The target is the cell shape determination protein CcmA from Verrucomicrobiota, and the sequence used here may be a single domain of it. The binding site is a run of short strands and connecting loops in its N-terminal part, offering backbone groups for hydrogen bonding alongside hydrophobic and charged side chains.

Target sequence: MNLNNITSLVTEPSTSKNILTSDVELTGTLKFDSEMIFDGKLDGEIISEGTLTLGKNAVIKGDVRTKTVIIHGTVNGNVTVQERCELKSNAELLGDLKAMRIIIEEGATFIGHSEVTPSKNASRGSATKPSLTEDAA

The starting design, a minibinder of 79 residues: SIIRFTPENVSEEAIRALVRRMRSPEGRRIRLVSYEKEVRESEEGNGIMVRTYTFRIRVEVLGRPFPFTLIFPDYYRPN

Modelled complex:
Amino acid sequence: MNLNNITSLVTEPSTSKNILTSDVELTGTLKFDSEMIFDGKLDGEIISEGTLTLGKNAVIKGDVRTKTVIIHGTVNGNVTVQERCELKSNAELLGDLKAMRIIIEEGATFIGHSEVTPSKNASRGSATKPSLTEDAA
Amino acid sequence: SIIRFTPENVSEEAIRALVRRMRSPEGRRIRLVSYEKEVRESEEGNGIMVRTYTFRIRVEVLGRPFPFTLIFPDYYRPN
């Protein structure tokens, strides 16, 4: 009756997330390798081998290059991610998007060209056709 | 109050102000440990030069480091 589910070892991970708040404005490139939540304004680029979360107050003018991005705010520029891009409710992306997977929640706005490029490990699968109908419903 | 960071004038005070805008999701204390400044010159092409300022910033949350980097290109034409 027991042993059907084994909980993984519960140890607090060594990774910490930090939030740059909505009253920060940066001009230039923000680079990090782990995880960051950014909720301010940036004019330039964000480059990461990890995960970026853009908060509801975030406004990015320029390009985002990450492994994964989760967008609650606004991006005016191009987004290139190695794996997954998520556009959450009320998110806005004005520009082009490249990812292996694109998830657009109800209420998000995407205006631009999208390209879904499978990883090398998935290169034998069919590429997903781009779609420009993200909010035409 | 808006904190703005530009290529010319990132000072220790500006970096400390930036760190004061950082929050842990759990409300934990965030501390500036150190930062390093690097200046690099390169040629962009067509007579345009780039002076690139790189700031490697180390903060700490309960003894856990969180490094991040700010990079500011400054484009100019030499006279």

All structures here are modelled, so every effect on binding is a prediction and not a measurement.

At the start, two binder strands pair with the target's backbone. In the first strand, Ile3 and Phe5 hydrogen-bond along target Asp23, Glu25 and Thr27. In the fourth, Thr69 and Ile71 bond to target Lys31 and Thr29. The binder's helix and the loop after it cover target residues between Lys17 and Val24. Each step mutates the best design so far, called the reference, and is judged against it.

Step 1 mutates binder Phe68 to Met, and computed binding goes down. The phenylalanine, in the fourth strand, rests against target Met36. With methionine there is no reliable placement of the binder, so the new contacts are unknown. A flexible chain may be a poor substitute for a broad, rigid ring here. The starting design remains the reference.

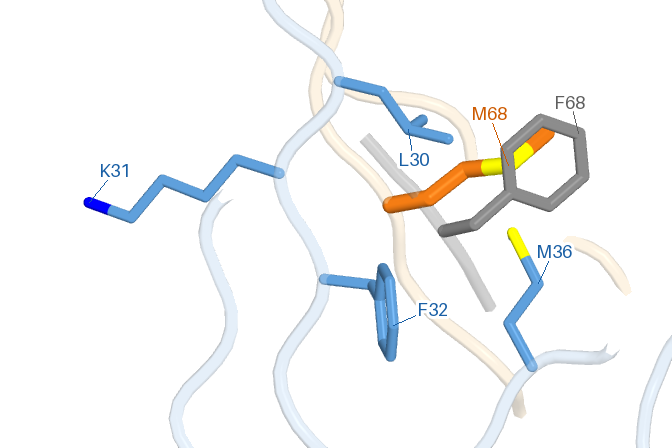
Binder Phe68 to Met near target Leu30, Lys31, Phe32 and Met36, with the old side chain gray, the new one orange and target residues blue. Only one of the repeated predictions is pictured each time, with dashes for its possible hydrogen bonds; the text goes by what most predictions agree on, which may be fewer bonds.

Step 2 combines Phe5 to Trp with Ile71 to Met, and the pair underperforms in silico. Both original residues make backbone hydrogen bonds to the target, with Phe5 also touching target Leu26 and Ile71 lying against target Thr29. The variant's binding mode is uncertain. Tryptophan may be too bulky, or methionine may support the strand less well, but the effects cannot be separated. Neither is kept.

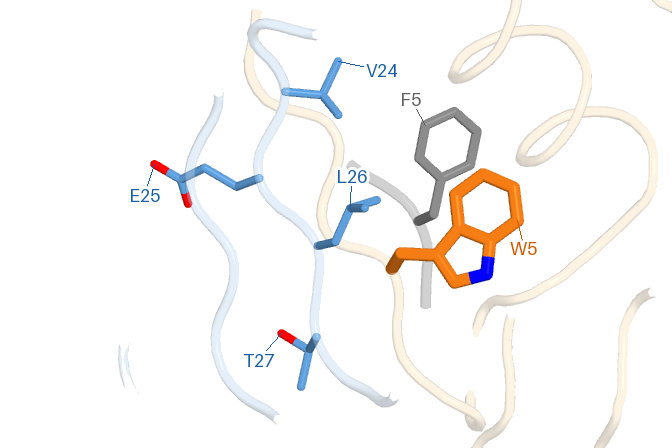
Binder Phe5 to Trp, with target Val24, Glu25, Leu26 and Thr27.

In step 3, Val61 to Lys is predicted to be neutral. This third-strand valine only grazes target Asn18, and the longer lysine reaches along target Thr15 to Asn18 just as lightly. Elsewhere, binder Ile2 and Phe68 gain contact with target Asp23 and Phe32, respectively, while binder Arg23 loses target Thr21. The position seems peripheral enough to accept a charge, and the reference is unchanged.

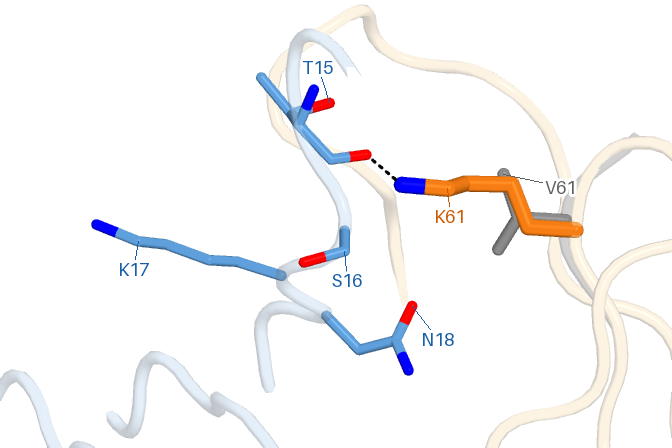
Binder Val61 to Lys beside target Thr15, Ser16, Lys17 and Asn18.

Step 4 changes Arg21 to Leu, and predicted affinity holds about level. From the helix, Arg21 forms a salt bridge with target Asp23, bonds through its backbone to target Thr21 and touches target Val24. Leucine retains only the Val24 contact. The binder shifts, losing some contacts from the following loop while its Phe68 reaches target Phe32. That hydrophobic contact may compensate, or the salt bridge may be worth little, as is common for exposed ion pairs. Arg21 stays.

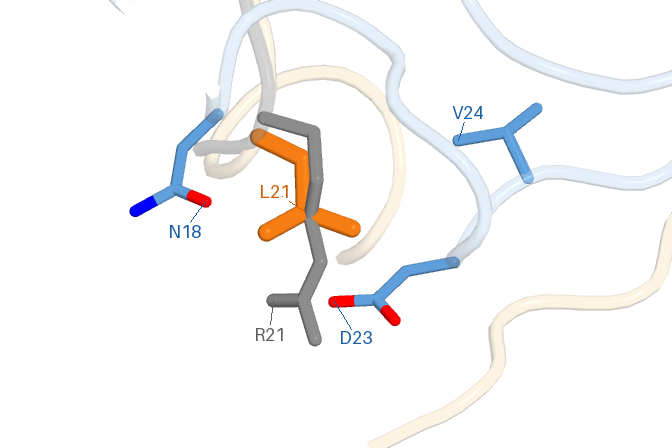
Binder Arg21 to Leu near target Asn18, Asp23 and Val24, with the old binder laid onto the new pose.

With Ile3 to Leu in step 5, computed binding goes up. Either residue makes the same backbone hydrogen bonds from the first strand to target Asp23 and Glu25, and the neighbouring binder Ile2 now touches Asp23 as well. That contact also appears in step 3 without benefit, so it is an incomplete explanation. Moving the side chain's branch point outward may let the strand settle better. The Leu3 variant becomes the reference.

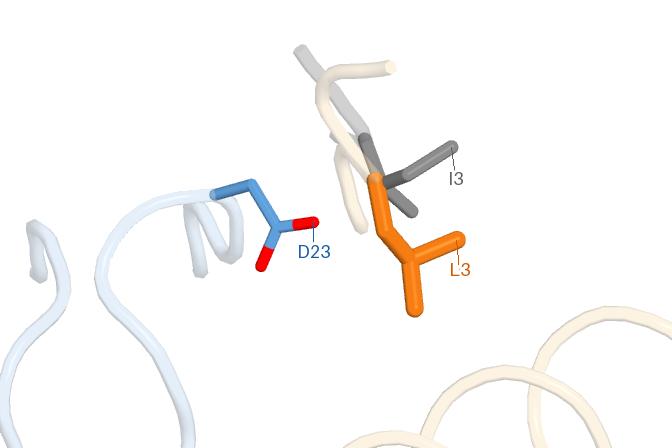
Binder Ile3 to Leu, with target Asp23.

Step 6, Glu26 to Ser, leaves computed binding about where it is. The binder's loop glutamate brushes target Ser14, and serine has no lasting contact with the target. Removing a charge that has no close partner across the interface plausibly costs little. The mutation is not carried forward.

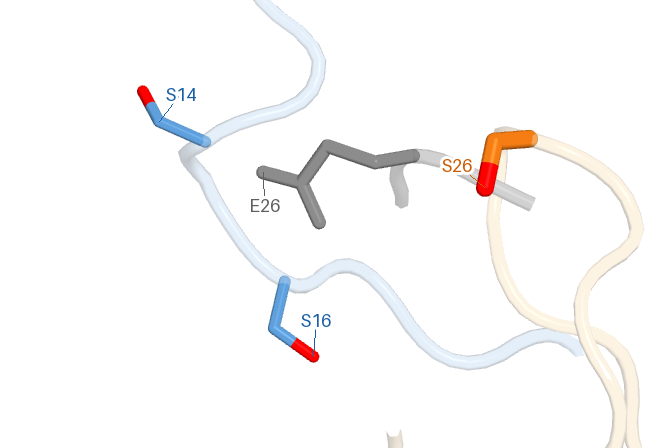
Binder Glu26 to Ser near target Ser14 and Ser16.

Step 7 pairs Arg4 to Ile with Pro67 to Val, and predicted affinity falls sharply. Arg4, in the first strand, lies along target Glu25 and forms a salt bridge with it, whereas Pro67, in the fourth, only skims target Phe32. No dependable bound arrangement emerges for the variant. Isoleucine cannot make the ion pair, and valine lacks proline's backbone constraint, so either or both could be responsible. Both are discarded.

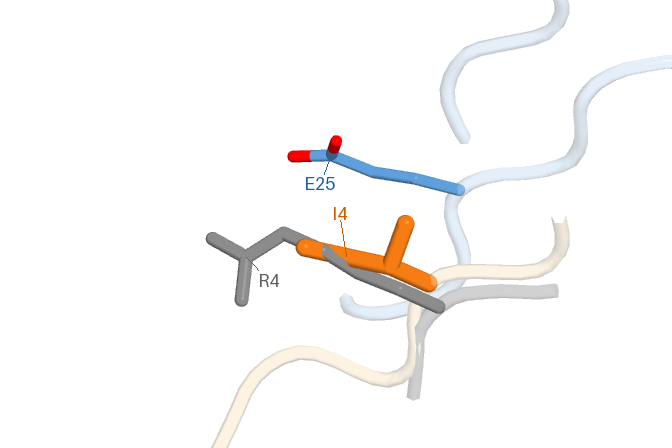
Binder Arg4 to Ile, with target Glu25.

In step 8, Leu70 to Phe is predicted to be deleterious. The fourth-strand leucine sits against target Leu30, and phenylalanine touches both Leu30 and target Leu26. Reaching more of the target does not guarantee a better fit: the ring may crowd a space that suits leucine, although the contacts alone do not show this. The reference keeps Leu70.

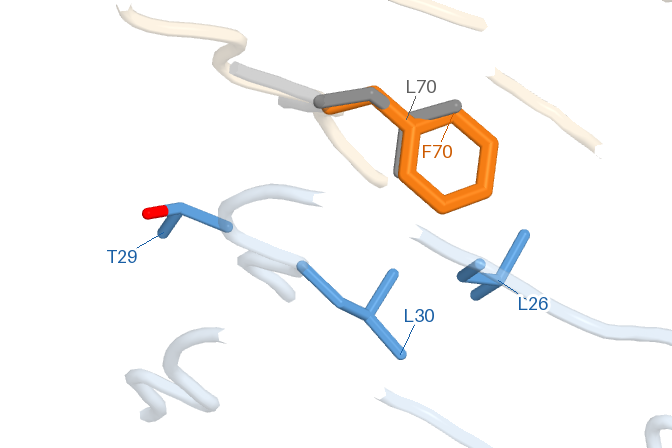
Binder Leu70 to Phe among target Leu26, Thr29 and Leu30.

Step 9 introduces Met22 to Leu and Pro73 to Asn, and the modelled interface deteriorates. Binder loop position 22 meets target Leu20 with either side chain, and position 73, in the fourth strand, has no persistent target contact before or after. The contacts do not explain the loss, which cannot be assigned to either mutation. The reference stands.

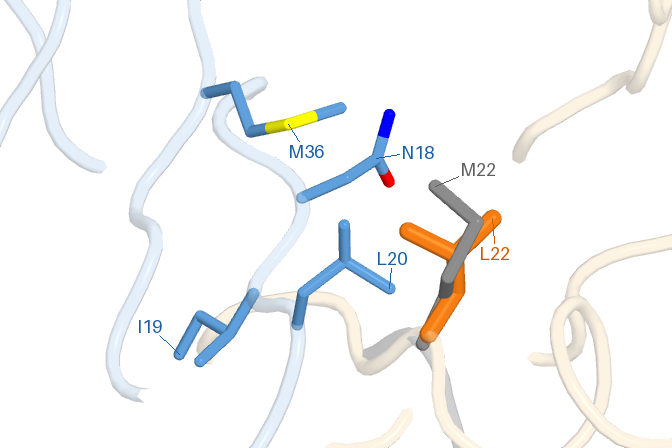
Binder Met22 to Leu, with target Asn18, Ile19, Leu20 and Met36.

Step 10 mutates Phe68 to Tyr, and computed binding goes down steeply. Tyrosine keeps the contact with target Met36, adds target Phe32 and Asn18, and hydrogen-bonds to Asn18. One possible reading is that the new bond fails to repay the cost of stripping water from the hydroxyl. Together with step 1, this suggests a preference for a wholly nonpolar aromatic ring, and Phe68 is retained.

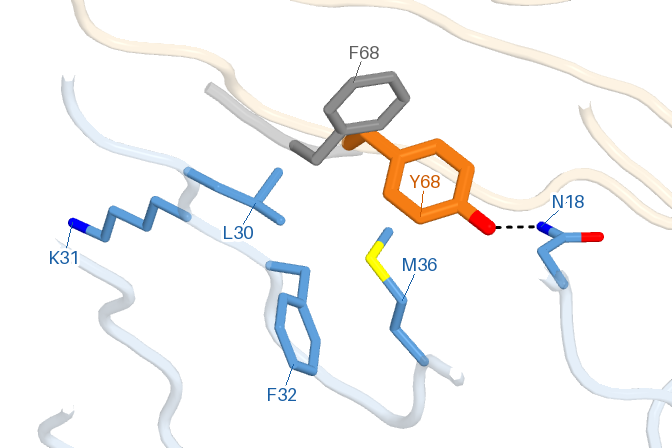
Binder Phe68 to Tyr among target Asn18, Leu30, Lys31, Phe32 and Met36.

Phe5 to Asn, in step 11, underperforms in silico. Phenylalanine makes backbone bonds to target Glu25 and Thr27 and covers target Leu26, but asparagine is left with only a glancing contact to Thr27. The binder shifts, its Leu3 loses the backbone bonds to target Asp23 and Glu25, and its Ile2 leaves Asp23. A small polar residue with low strand propensity appears to loosen the pairing beyond its own position. It is dropped.

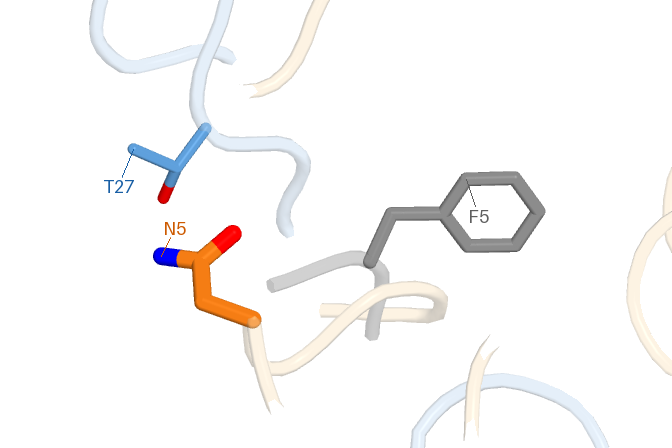
Binder Phe5 to Asn near target Thr27, with the old binder superposed on the new pose.

Step 12 changes Phe5 to Ile, and predicted affinity rises markedly. Isoleucine preserves the backbone bonds to target Glu25 and Thr27 and the contact with Leu26, while binder Pro7 now meets Thr27. Hydrophobic and branched at the beta carbon, isoleucine suits a strand and may fit against Leu26 more neatly than a ring. This agrees with the asparagine result and, more tentatively, with the tryptophan in step 2. The new reference carries Leu3 and Ile5.

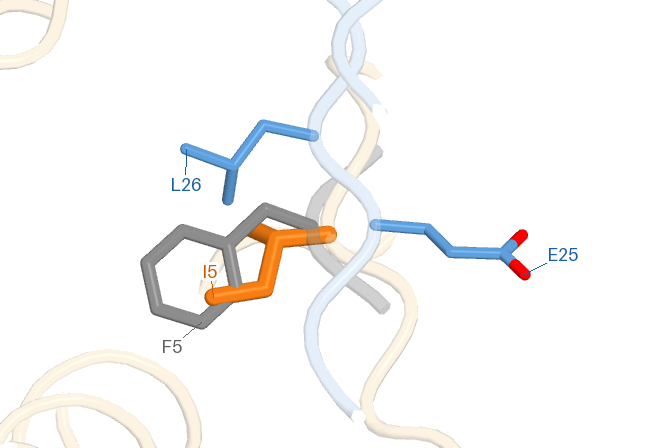
Binder Phe5 to Ile, with target Glu25 and Leu26.

In step 13, Ile71 to Glu has little effect on predicted affinity. The backbone bond to target Thr29 survives, while the side chain exchanges its packing against Thr29 for a salt bridge with target Lys31. The two interactions seem to be of similar value. The reference retains Ile71.

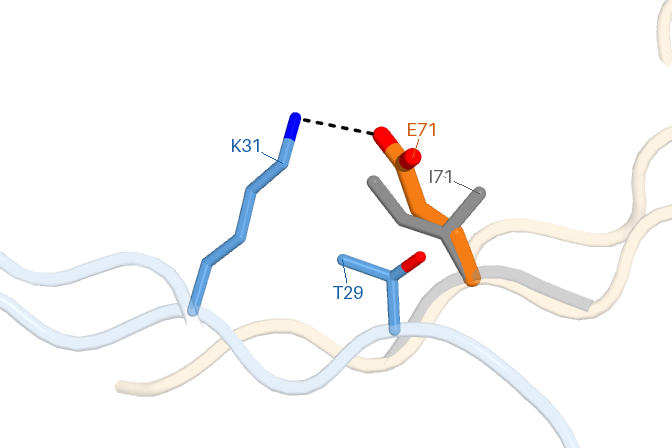
Binder Ile71 to Glu beside target Thr29 and Lys31.

Step 14 makes Leu3 to Asn together with Ile71 to Thr, and the modelled interface deteriorates severely. Asn3 keeps the backbone bond to target Glu25 but loses that to Asp23, and binder Ile2 comes away from both residues. Thr71 still bonds to the backbone of target Thr29 but no longer packs against it. Fraying of the first strand is a plausible cause, given the tolerance of position 71 in step 13, but neither mutation is tested alone. Both are set aside.

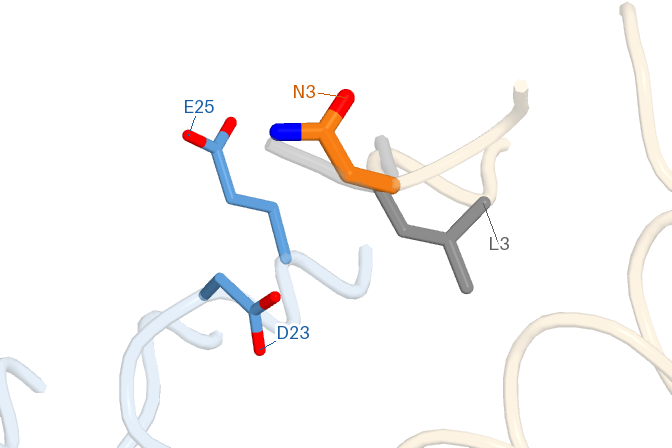
Binder Leu3 to Asn, with target Asp23 and Glu25.

Step 15, Ile30 to Pro, is predicted to be neutral. The binder's loop isoleucine leans on target Asn18, which proline hardly reaches, and binder Arg64 picks up a contact with target Ser16. The loop apparently accommodates proline's restricted backbone, and the reference does not change.

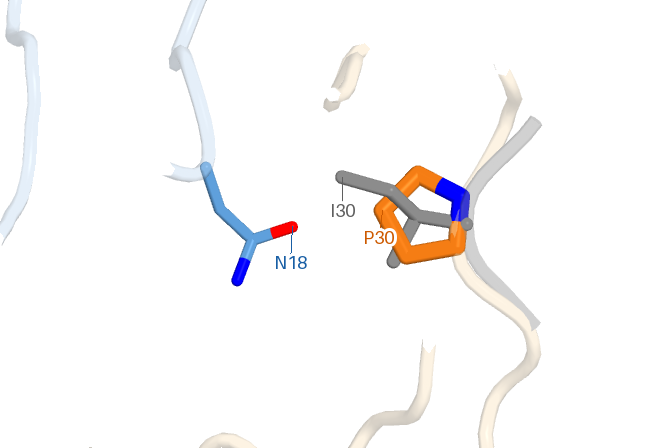
Binder Ile30 to Pro near target Asn18.

When step 16 mutates Arg23 to Thr, computed binding goes down. This binder loop residue bonds backbone to backbone with target Ile19. Threonine makes only faint contact there, and binder Ile30 also loses target Asn18. A side chain can influence a bond it takes no part in, and here beta branching may disfavor the loop shape that presents the backbone. Arg23 is kept.

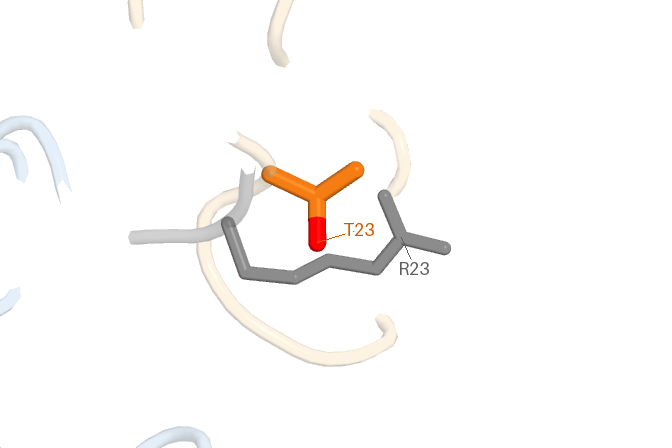
Binder Arg23 to Thr, with the old binder overlaid on the new pose.

Step 17 changes Ile30 to Ser, and the variant roughly matches the reference in silico. Serine replaces packing against target Asn18 with a hydrogen bond to it. Since isoleucine, proline and serine fare alike, the way this position meets Asn18 seems to matter little. Serine is not adopted.

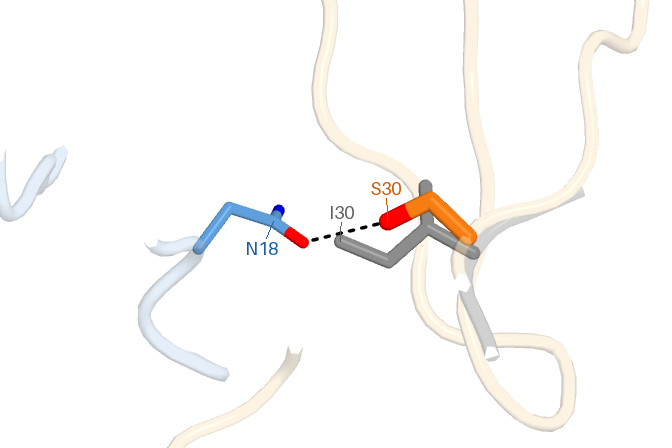
Binder Ile30 to Ser, with target Asn18.

Step 18 combines Ile30 to Pro with Tyr35 to Leu, and predicted affinity rises. Pro30 again only grazes target Asn18, and position 35, in the binder's second strand, has no sustained target contact as either residue. Binder Leu18, in the helix, moves from target Val24 to Leu26. Because proline alone is neutral in step 15, the gain points to Leu35, by itself or in concert with Pro30, perhaps through repacking within the binder. Both mutations are carried forward.

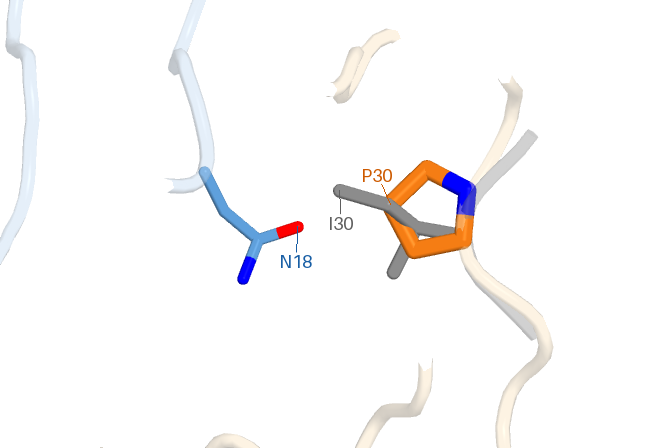
Binder Ile30 to Pro beside target Asn18.

The best design overall carries Ile3 to Leu, Phe5 to Ile, Ile30 to Pro and Tyr35 to Leu. It far outperforms the start in silico, and its interface is modelled with confidence.

Its sequence: SILRITPENVSEEAIRALVRRMRSPEGRRPRLVSLEKEVRESEEGNGIMVRTYTFRIRVEVLGRPFPFTLIFPDYYRPN

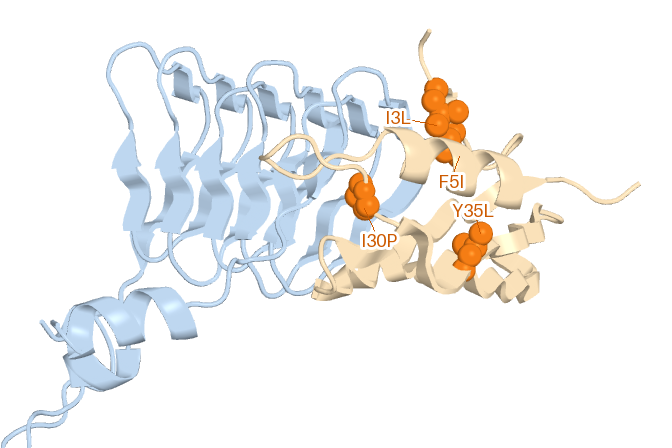
The whole final complex, with the target pale blue, the binder pale orange and the side chains that differ from the start as orange spheres.

The predictions favor a binder that pairs one strand with target Asp23 to Thr27 and another with target Thr29 to Lys31, while covering the target's Leu20, Leu26, Leu30, Phe32 and Met36 with well-fitted nonpolar side chains. In the binder's first strand they favor the aliphatic Leu3 and, above all, Ile5. Arg4 opposite target Glu25 is worth keeping, though its contribution is not isolated. In the fourth strand they favor phenylalanine at 68 and leucine at 70, and in the loop after the helix, Arg23 with its backbone bond to target Ile19. Leu35, alongside Pro30, appears to help indirectly.

Binder positions 21, 26, 30, 61 and 71 tolerate the single mutations tried, including changes of charge. The choices predicted to hurt are asparagine at 5 and possibly at 3, threonine at 23, methionine or tyrosine at 68, and phenylalanine at 70. Across these models, preserving the backbone pairing and matching side-chain shape appear to matter more than adding contacts.